User: The target is an HTH marR-type domain-containing protein from Paenibacillus.

Target sequence: MPLTSPQEFLGFLLGSTHRRISNAFARVLKPYDITPEQWSILLMICDREGINQKEVAAAAAKDQPTTARIVELLQKKGFIHKTMSPTDRRAFQLYATETGKSLIKRTVSLEQQTIAAAVNGLRPEQIEDLRSMLELIYHNTGNTHQE

Starting minibinder: MDEELEALKNSDDEDLSDIATIVYAYRNNASVEELEALAKKFADRRVQDKDEYQAIFDEYRAKGSSTRAAIVYALIEGYDGLGGFKPEILALVE

Backbone model:
Amino acid sequence: MPLTSPQEFLGFLLGSTHRRISNAFARVLKPYDITPEQWSILLMICDREGINQKEVAAAAAKDQPTTARIVELLQKKGFIHKTMSPTDRRAFQLYATETGKSLIKRTVSLEQQTIAAAVNGLRPEQIEDLRSMLELIYHNTGNTHQE
Amino acid sequence: MDEELEALKNSDDEDLSDIATIVYAYRNNASVEELEALAKKFADRRVQDKDEYQAIFDEYRAKGSSTRAAIVYALIEGYDGLGGFKPEILALVE
């Protein structure tokens, strides 16, 4: 259903499109017992070992209770572990386990295949243009302060 | 409000249709059993993590939500990409 402005429709379309792609990824991830959201956070921890939960929440654009829940699930599944910060006993640094790293390695091609199917019918130039536009939108929303 | 939910149940967005269906059922006094069946059907469609669902359900129960409300909250909280619809939809569940 169209909204009242192009900007409102774009926001709805971005959310809906992301959800449809995520649902497709979830289907192929089912044998690995991990959801796309859990997978994304696990990947982030693999890339930025030592990251804490506040940093994960900010990077994933998620509220802290949701982030904490996912981190606890990943730990329970054996994909990450926590190490106490040497300078703050209440802060934990997050690290991927060997099982978690192996899972990402075995599934990254499934994510790539999911994206390839989603952009089917777009020319390489169109895909590059889309990436650039999404990066601009991402930066506008990630660094914006009320003026 | 229930009329808007009934219309949304026919949305071509399957996730919004599923959410509207379970919220409508909740607001029309569906039993725990009926709500559990809907939540399971929709969670399976989206391949929602059972442990995550249970954790969210338990959180809402600890906050005082009824079993009926906690079932619906746990399903809806598992969706991503709802934007401003999520707080509006959650507000319909009491």

Model: All structures and outcomes here are computed predictions, untested by experiment.

User: Should the binder variant p.Glu3Ala/p.Asp80His/p.Gly81Ser bind worse than the starting design?

Model: No, predicted binding is about the same. Binder loop residue Asp80 hydrogen-bonds to target His18 but sits near the like-charged target Glu37. His80 gives up that bond and rests against target Glu37 and Ile70, so gain and loss may cancel. Ser81, like the glycine, only grazes the target, and position 3 makes no steady contact. The starting design remains the template, the best so far.

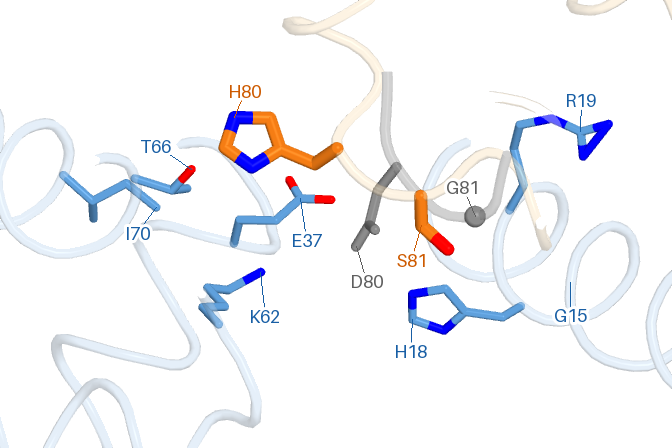
Binder swaps p.Asp80His/p.Gly81Ser, old side chains gray and new ones orange, with target His18, Arg19, Glu37 and Ile70 in blue. Dashes in these pictures mark polar contacts in a single prediction; the text goes by what most predictions agree on, which may be fewer bonds.

User: What is the expected effect of p.Ala55Met?

Model: It is expected to enhance binding. In binder helix 4, Ala55 touches only target Arg69, while methionine also reaches Glu72 and Leu73. Its long, nonpolar side chain probably covers the leucine and the charged residues' carbon stems better. This variant becomes the template.

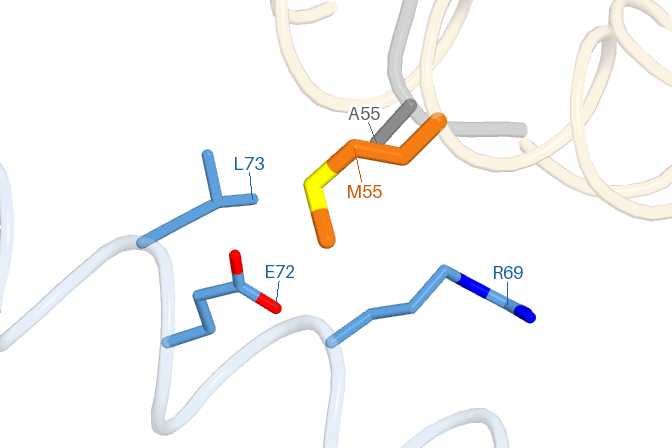
Binder swap p.Ala55Met with target Arg69, Glu72 and Leu73.

User: Does p.Val47His/p.Met55Lys/p.Asp80Trp lose affinity?

Model: Yes, predicted affinity falls sharply. Binder Lys55 loses target Glu72 and Leu73 and puts a positive charge beside Arg69. Binder Trp80 trades hydrogen bonds to target His18 and Arg19 for contact with Ser22 and Pro36, while binder His47 adds a hydrogen bond to target Lys30. The losses at either 55 or 80 could be responsible. The template stays.

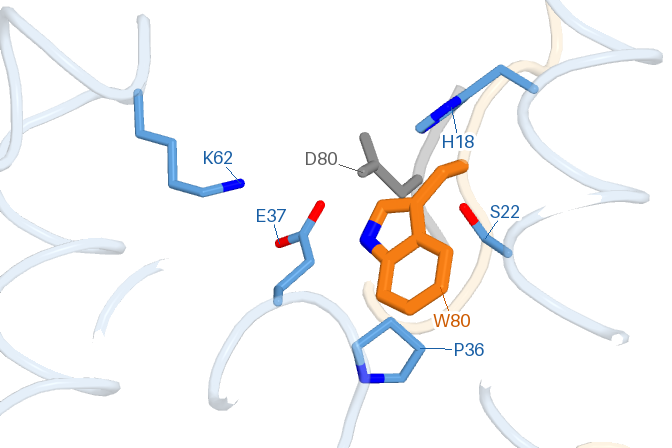
Binder swap p.Asp80Trp with target His18, Ser22, Pro36 and Glu37.

User: Rate p.Val47Asn/p.Asp80His/p.Pro87Glu as positive, negative or null for affinity.

Model: Null, by prediction. Binder Asn47 hydrogen-bonds to the backbone of target Ala26. Binder His80 bonds to target Ser22 and Glu37 instead of His18, and position 87 has no lasting contact. The new bonds may only repay the cost of taking polar groups out of water. None of these swaps is kept.

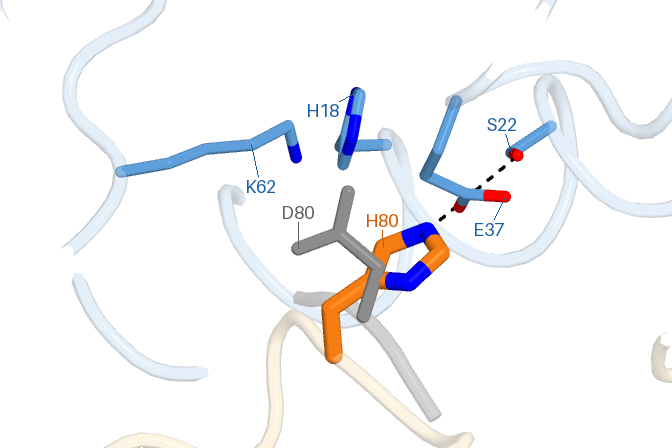
Binder swap p.Asp80His with target His18, Ser22 and Glu37.

User: Does p.Asp13Lys/p.Met55Arg/p.Leu82Val weaken the interaction?

Model: Yes, it is predicted to weaken greatly. No reliable bound arrangement emerges, so the new contacts are unknown. In the template, binder Asp13 forms a salt bridge with target Arg19, binder Leu82 leans on that arginine, and binder Met55 lies against target Arg69. Positive charges facing both arginines plausibly cause repulsion, though no swap is isolated. The template stands.

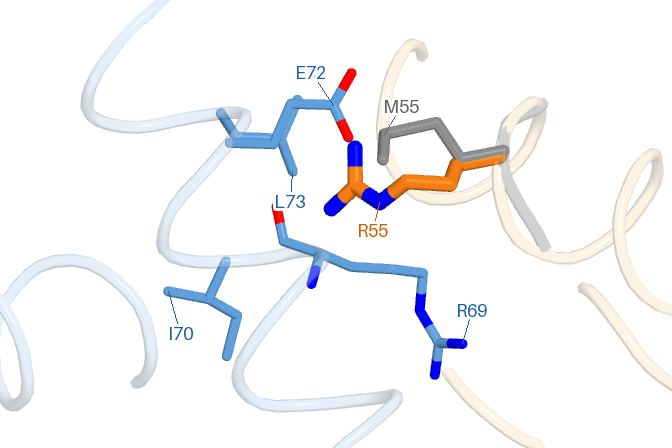
Binder swap p.Met55Arg, laid onto the template's pose, with target Arg69, Ile70, Glu72 and Leu73.

User: Up, down or flat: binding after p.Asp13Lys/p.Asp15Ser/p.Arg46His?

Model: Far down in the predictions, and the binder cannot be placed with confidence. The template's Asp13 and Asp15 both pair with target Arg19, and Asp15 also hydrogen-bonds to target Asn23, which binder Arg46 merely brushes. Removing both acids and adding a lysine probably spoils the charge match. The variant is dropped.

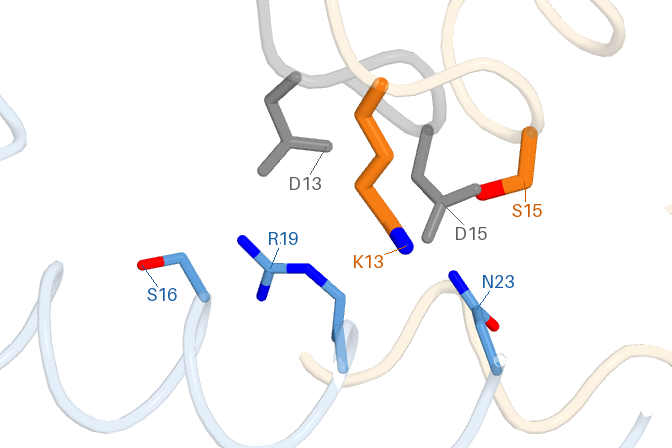
Binder swaps p.Asp13Lys/p.Asp15Ser with target Ser16, Arg19 and Asn23.

User: Should p.Arg46Asn/p.Val47Tyr/p.Ile56Asp bind worse than the template?

Model: Yes, it is predicted to bind far worse, with no dependable pose. In the template, binder Val47 rests on target Lys30, binder Ile56 rests on target Arg69, and binder Arg46 is marginal. Tyrosine may be too bulky, or aspartate too short and polar to replace isoleucine, but these effects cannot be separated. Nothing carries forward.

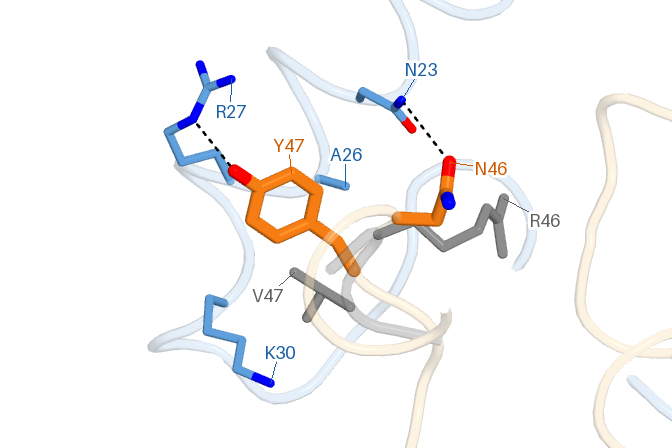
Binder swaps p.Arg46Asn/p.Val47Tyr with target Asn23, Ala26, Arg27 and Lys30.

User: What should p.Leu8Phe/p.Ile56Glu/p.Gly81Gln do to binding?

Model: It is expected to diminish binding greatly. Binder Glu56 replaces packing against target Arg69 with a salt bridge. Binder Gln81 presses on target Gly15, His18 and Arg19 and makes a backbone hydrogen bond with Arg19, while binder Asp80 loses its bonds to His18 and Arg19. Position 8 stays out of steady contact. Loop crowding or lost nonpolar packing may outweigh the new charge pair, and the template is unchanged.

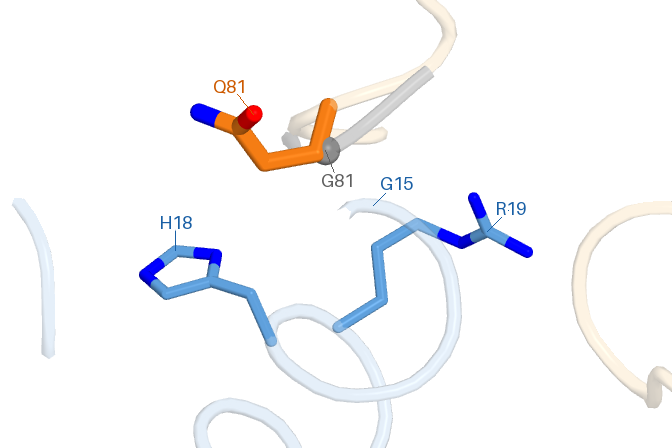
Binder swap p.Gly81Gln with target Gly15, His18 and Arg19.

User: Does p.Asp80His/p.Gly81Ser/p.Pro87Glu lose affinity?

Model: No, it gains predicted affinity. Binder His80 touches target Glu37 without aspartate's repelling charge, and binder Ser81 takes over the hydrogen bonding to target His18 and Arg19. Binder Asp13 gains a bond to target Ser16, while binder Glu87 has no steady partner. The loop pair seems to divide the work well, but it gave no gain in the first variant, so binder Glu87 or Met55 may matter too. All three swaps enter the template.

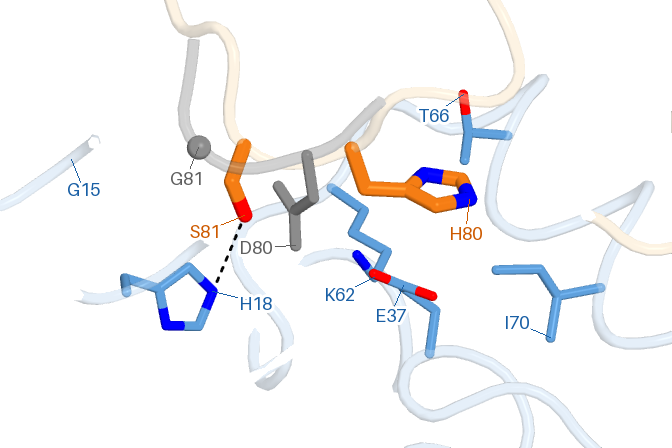
Binder swaps p.Asp80His/p.Gly81Ser with target Gly15, His18 and Glu37.

User: Is p.Lys9Leu/p.Thr21Ser/p.Phe85Tyr positive, negative or null for affinity?

Model: Positive, as modelled. Binder positions 9 and 21 make no steady contact, and Tyr85 only skims target Phe12, where the phenylalanine was packed. Elsewhere, binder Asp13 now meets target Phe12, and binder Tyr79 lies against target Arg19 and bonds to Asn23, although binder Ser81 loses its bond to target His18. The benefit may be an indirect resettling that cannot be credited to one swap. This becomes the template.

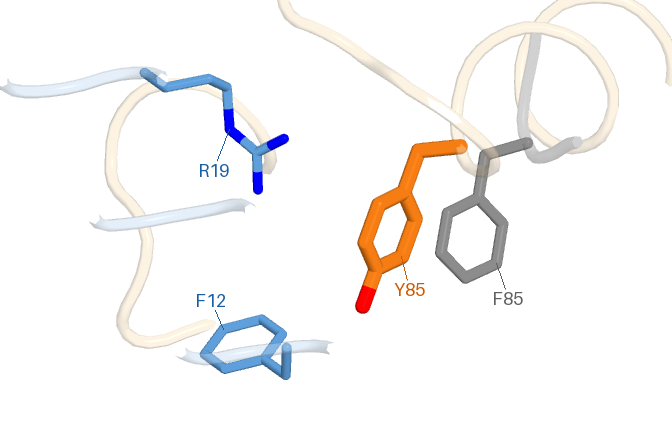
Binder swap p.Phe85Tyr with target Phe12 and Arg19.

User: Does p.Leu82Tyr weaken the interaction?

Model: Yes, the computed interaction is much weaker. Binder Leu82 hardly reaches target Arg19, and tyrosine gains a backbone hydrogen bond with it. However, binder Asp15 stops packing against that arginine and binder Tyr79 loses its bond to target Asn23, with binder Asp13 and Arg46 picking up those roles. The larger ring probably disturbs its neighbours' fit. Leucine stays.

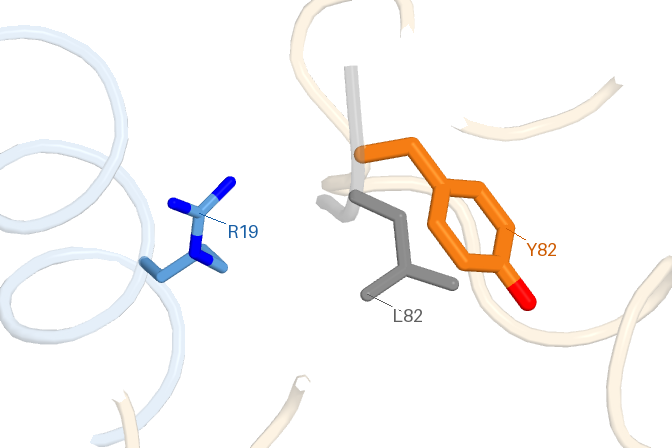
Binder swap p.Leu82Tyr with target Arg19.

User: Up, down or flat after p.Asp18Ser/p.Val47Asn/p.Thr67Glu?

Model: Predicted binding is flat. Binder Asn47 gains a hydrogen bond to the backbone of target Ala26 but loses valine's contact with Arg27, apparently an even trade. Binder positions 18 and 67 do not engage the target. The template holds.

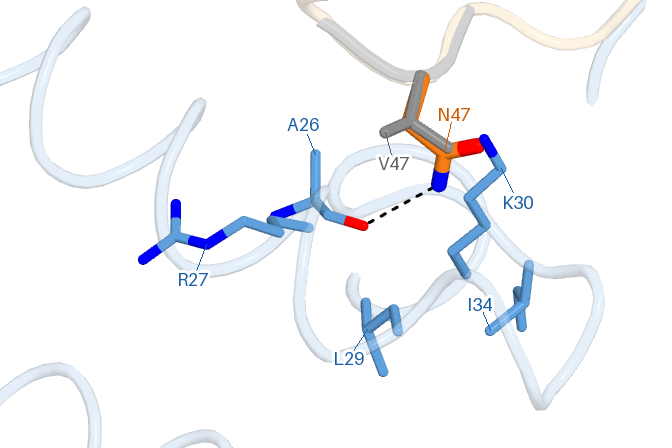
Binder swap p.Val47Asn with target Ala26, Arg27 and Lys30.

User: Should p.Leu16Tyr bind worse than the template?

Model: Yes, far worse by prediction. Leu16, in binder helix 2, lies against target Arg19. Tyrosine keeps that contact and adds a hydrogen bond, and binder Asp15 gains a salt bridge there. Yet binder Ser81 loses its backbone bond with that arginine, and binder Val47 loses target Ala26 and Arg27. The extra bulk may shift the whole binder, so leucine is retained.

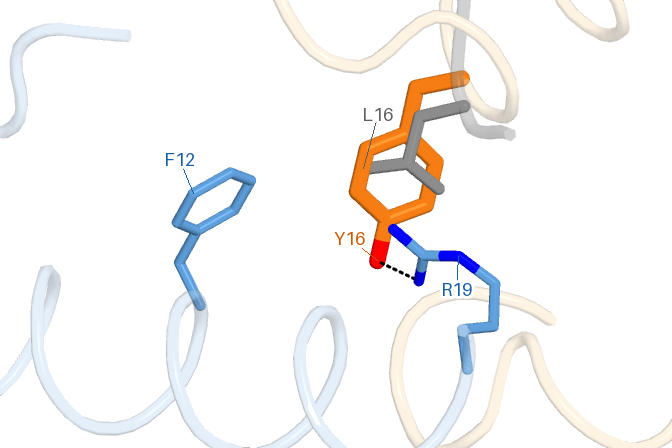
Binder swap p.Leu16Tyr with target Phe12 and Arg19.

User: What effect is expected from p.Asp44Glu/p.Val47Asn/p.Lys86Ala?

Model: It is expected to diminish binding. Binder Asn47 repeats its earlier trade, position 44 has no steady contact, and Ala86 loses lysine's faint touch on target Asp63. Binder Asp15 and Glu77 gain salt bridges to target Arg19 and Arg69, respectively, but binder Asp13 leaves target Phe12 and binder Ser81 loses its backbone bond. Since Asn47 was tolerated before, the other swaps are likelier causes, perhaps indirectly. The template stays.

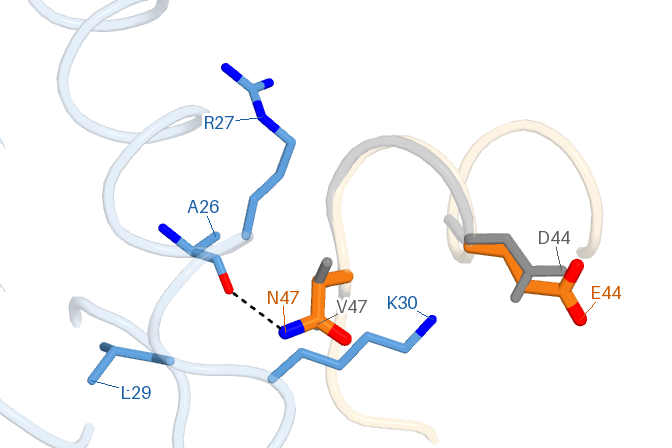
Binder swaps p.Asp44Glu/p.Val47Asn with target Ala26, Arg27 and Lys30.

User: Does p.Val47Asn alone lose affinity?

Model: No, predicted affinity is preserved. The asparagine again bonds to the backbone of target Ala26, keeps touching Ala26 and Lys30, and gives up Arg27. This supports an even trade and points to binder position 44 or 86 for the previous loss. The template keeps valine.

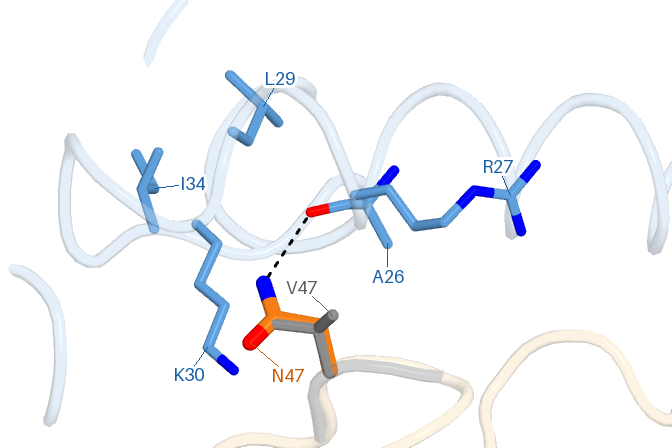
Binder swap p.Val47Asn with target Ala26, Arg27, Leu29, Lys30 and Ile34.

User: Which design is best overall?

Model: The one carrying p.Lys9Leu/p.Thr21Ser/p.Ala55Met/p.Asp80His/p.Gly81Ser/p.Phe85Tyr/p.Pro87Glu. It is predicted to bind far better than the start, with a confidently modelled interface.

Final sequence: MDEELEALLNSDDEDLSDIASIVYAYRNNASVEELEALAKKFADRRVQDKDEYQMIFDEYRAKGSSTRAAIVYALIEGYHSLGGYKEEILALVE

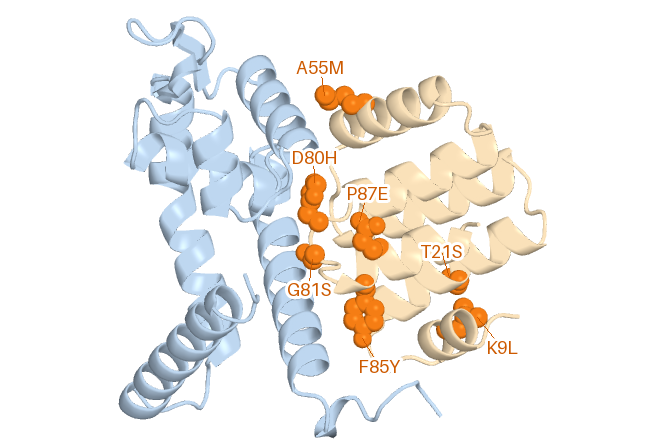
The final complex, target pale blue and binder pale orange, with side chains that differ from the start as orange spheres.

User: What does this target want from a binder?

Model: The predictions favor surrounding target Arg19 with acids at binder positions 13 and 15, plus packing from binder Leu16 and Tyr79. In combination with other swaps, they favor histidine at 80 against target Glu37 and a small hydrogen-bonding serine at 81.

Around target Arg69 and Leu73, they favor a long nonpolar side chain at binder position 55, where methionine is the only swap shown to help alone. Binder Ile56 packs alongside it, and binder Glu59 supplies a salt bridge. Binder Asp49 pairs with target Lys77, and position 47 accepts valine or asparagine.

They disfavor tyrosine at binder positions 16 and 82. Less certainly, because the swaps came in groups, they disfavor positive charges at 13 and 55, acids at 56, and bulky residues such as Trp80 or Gln81. An added hydrogen bond or salt bridge does not seem to help when it unsettles the surrounding fit.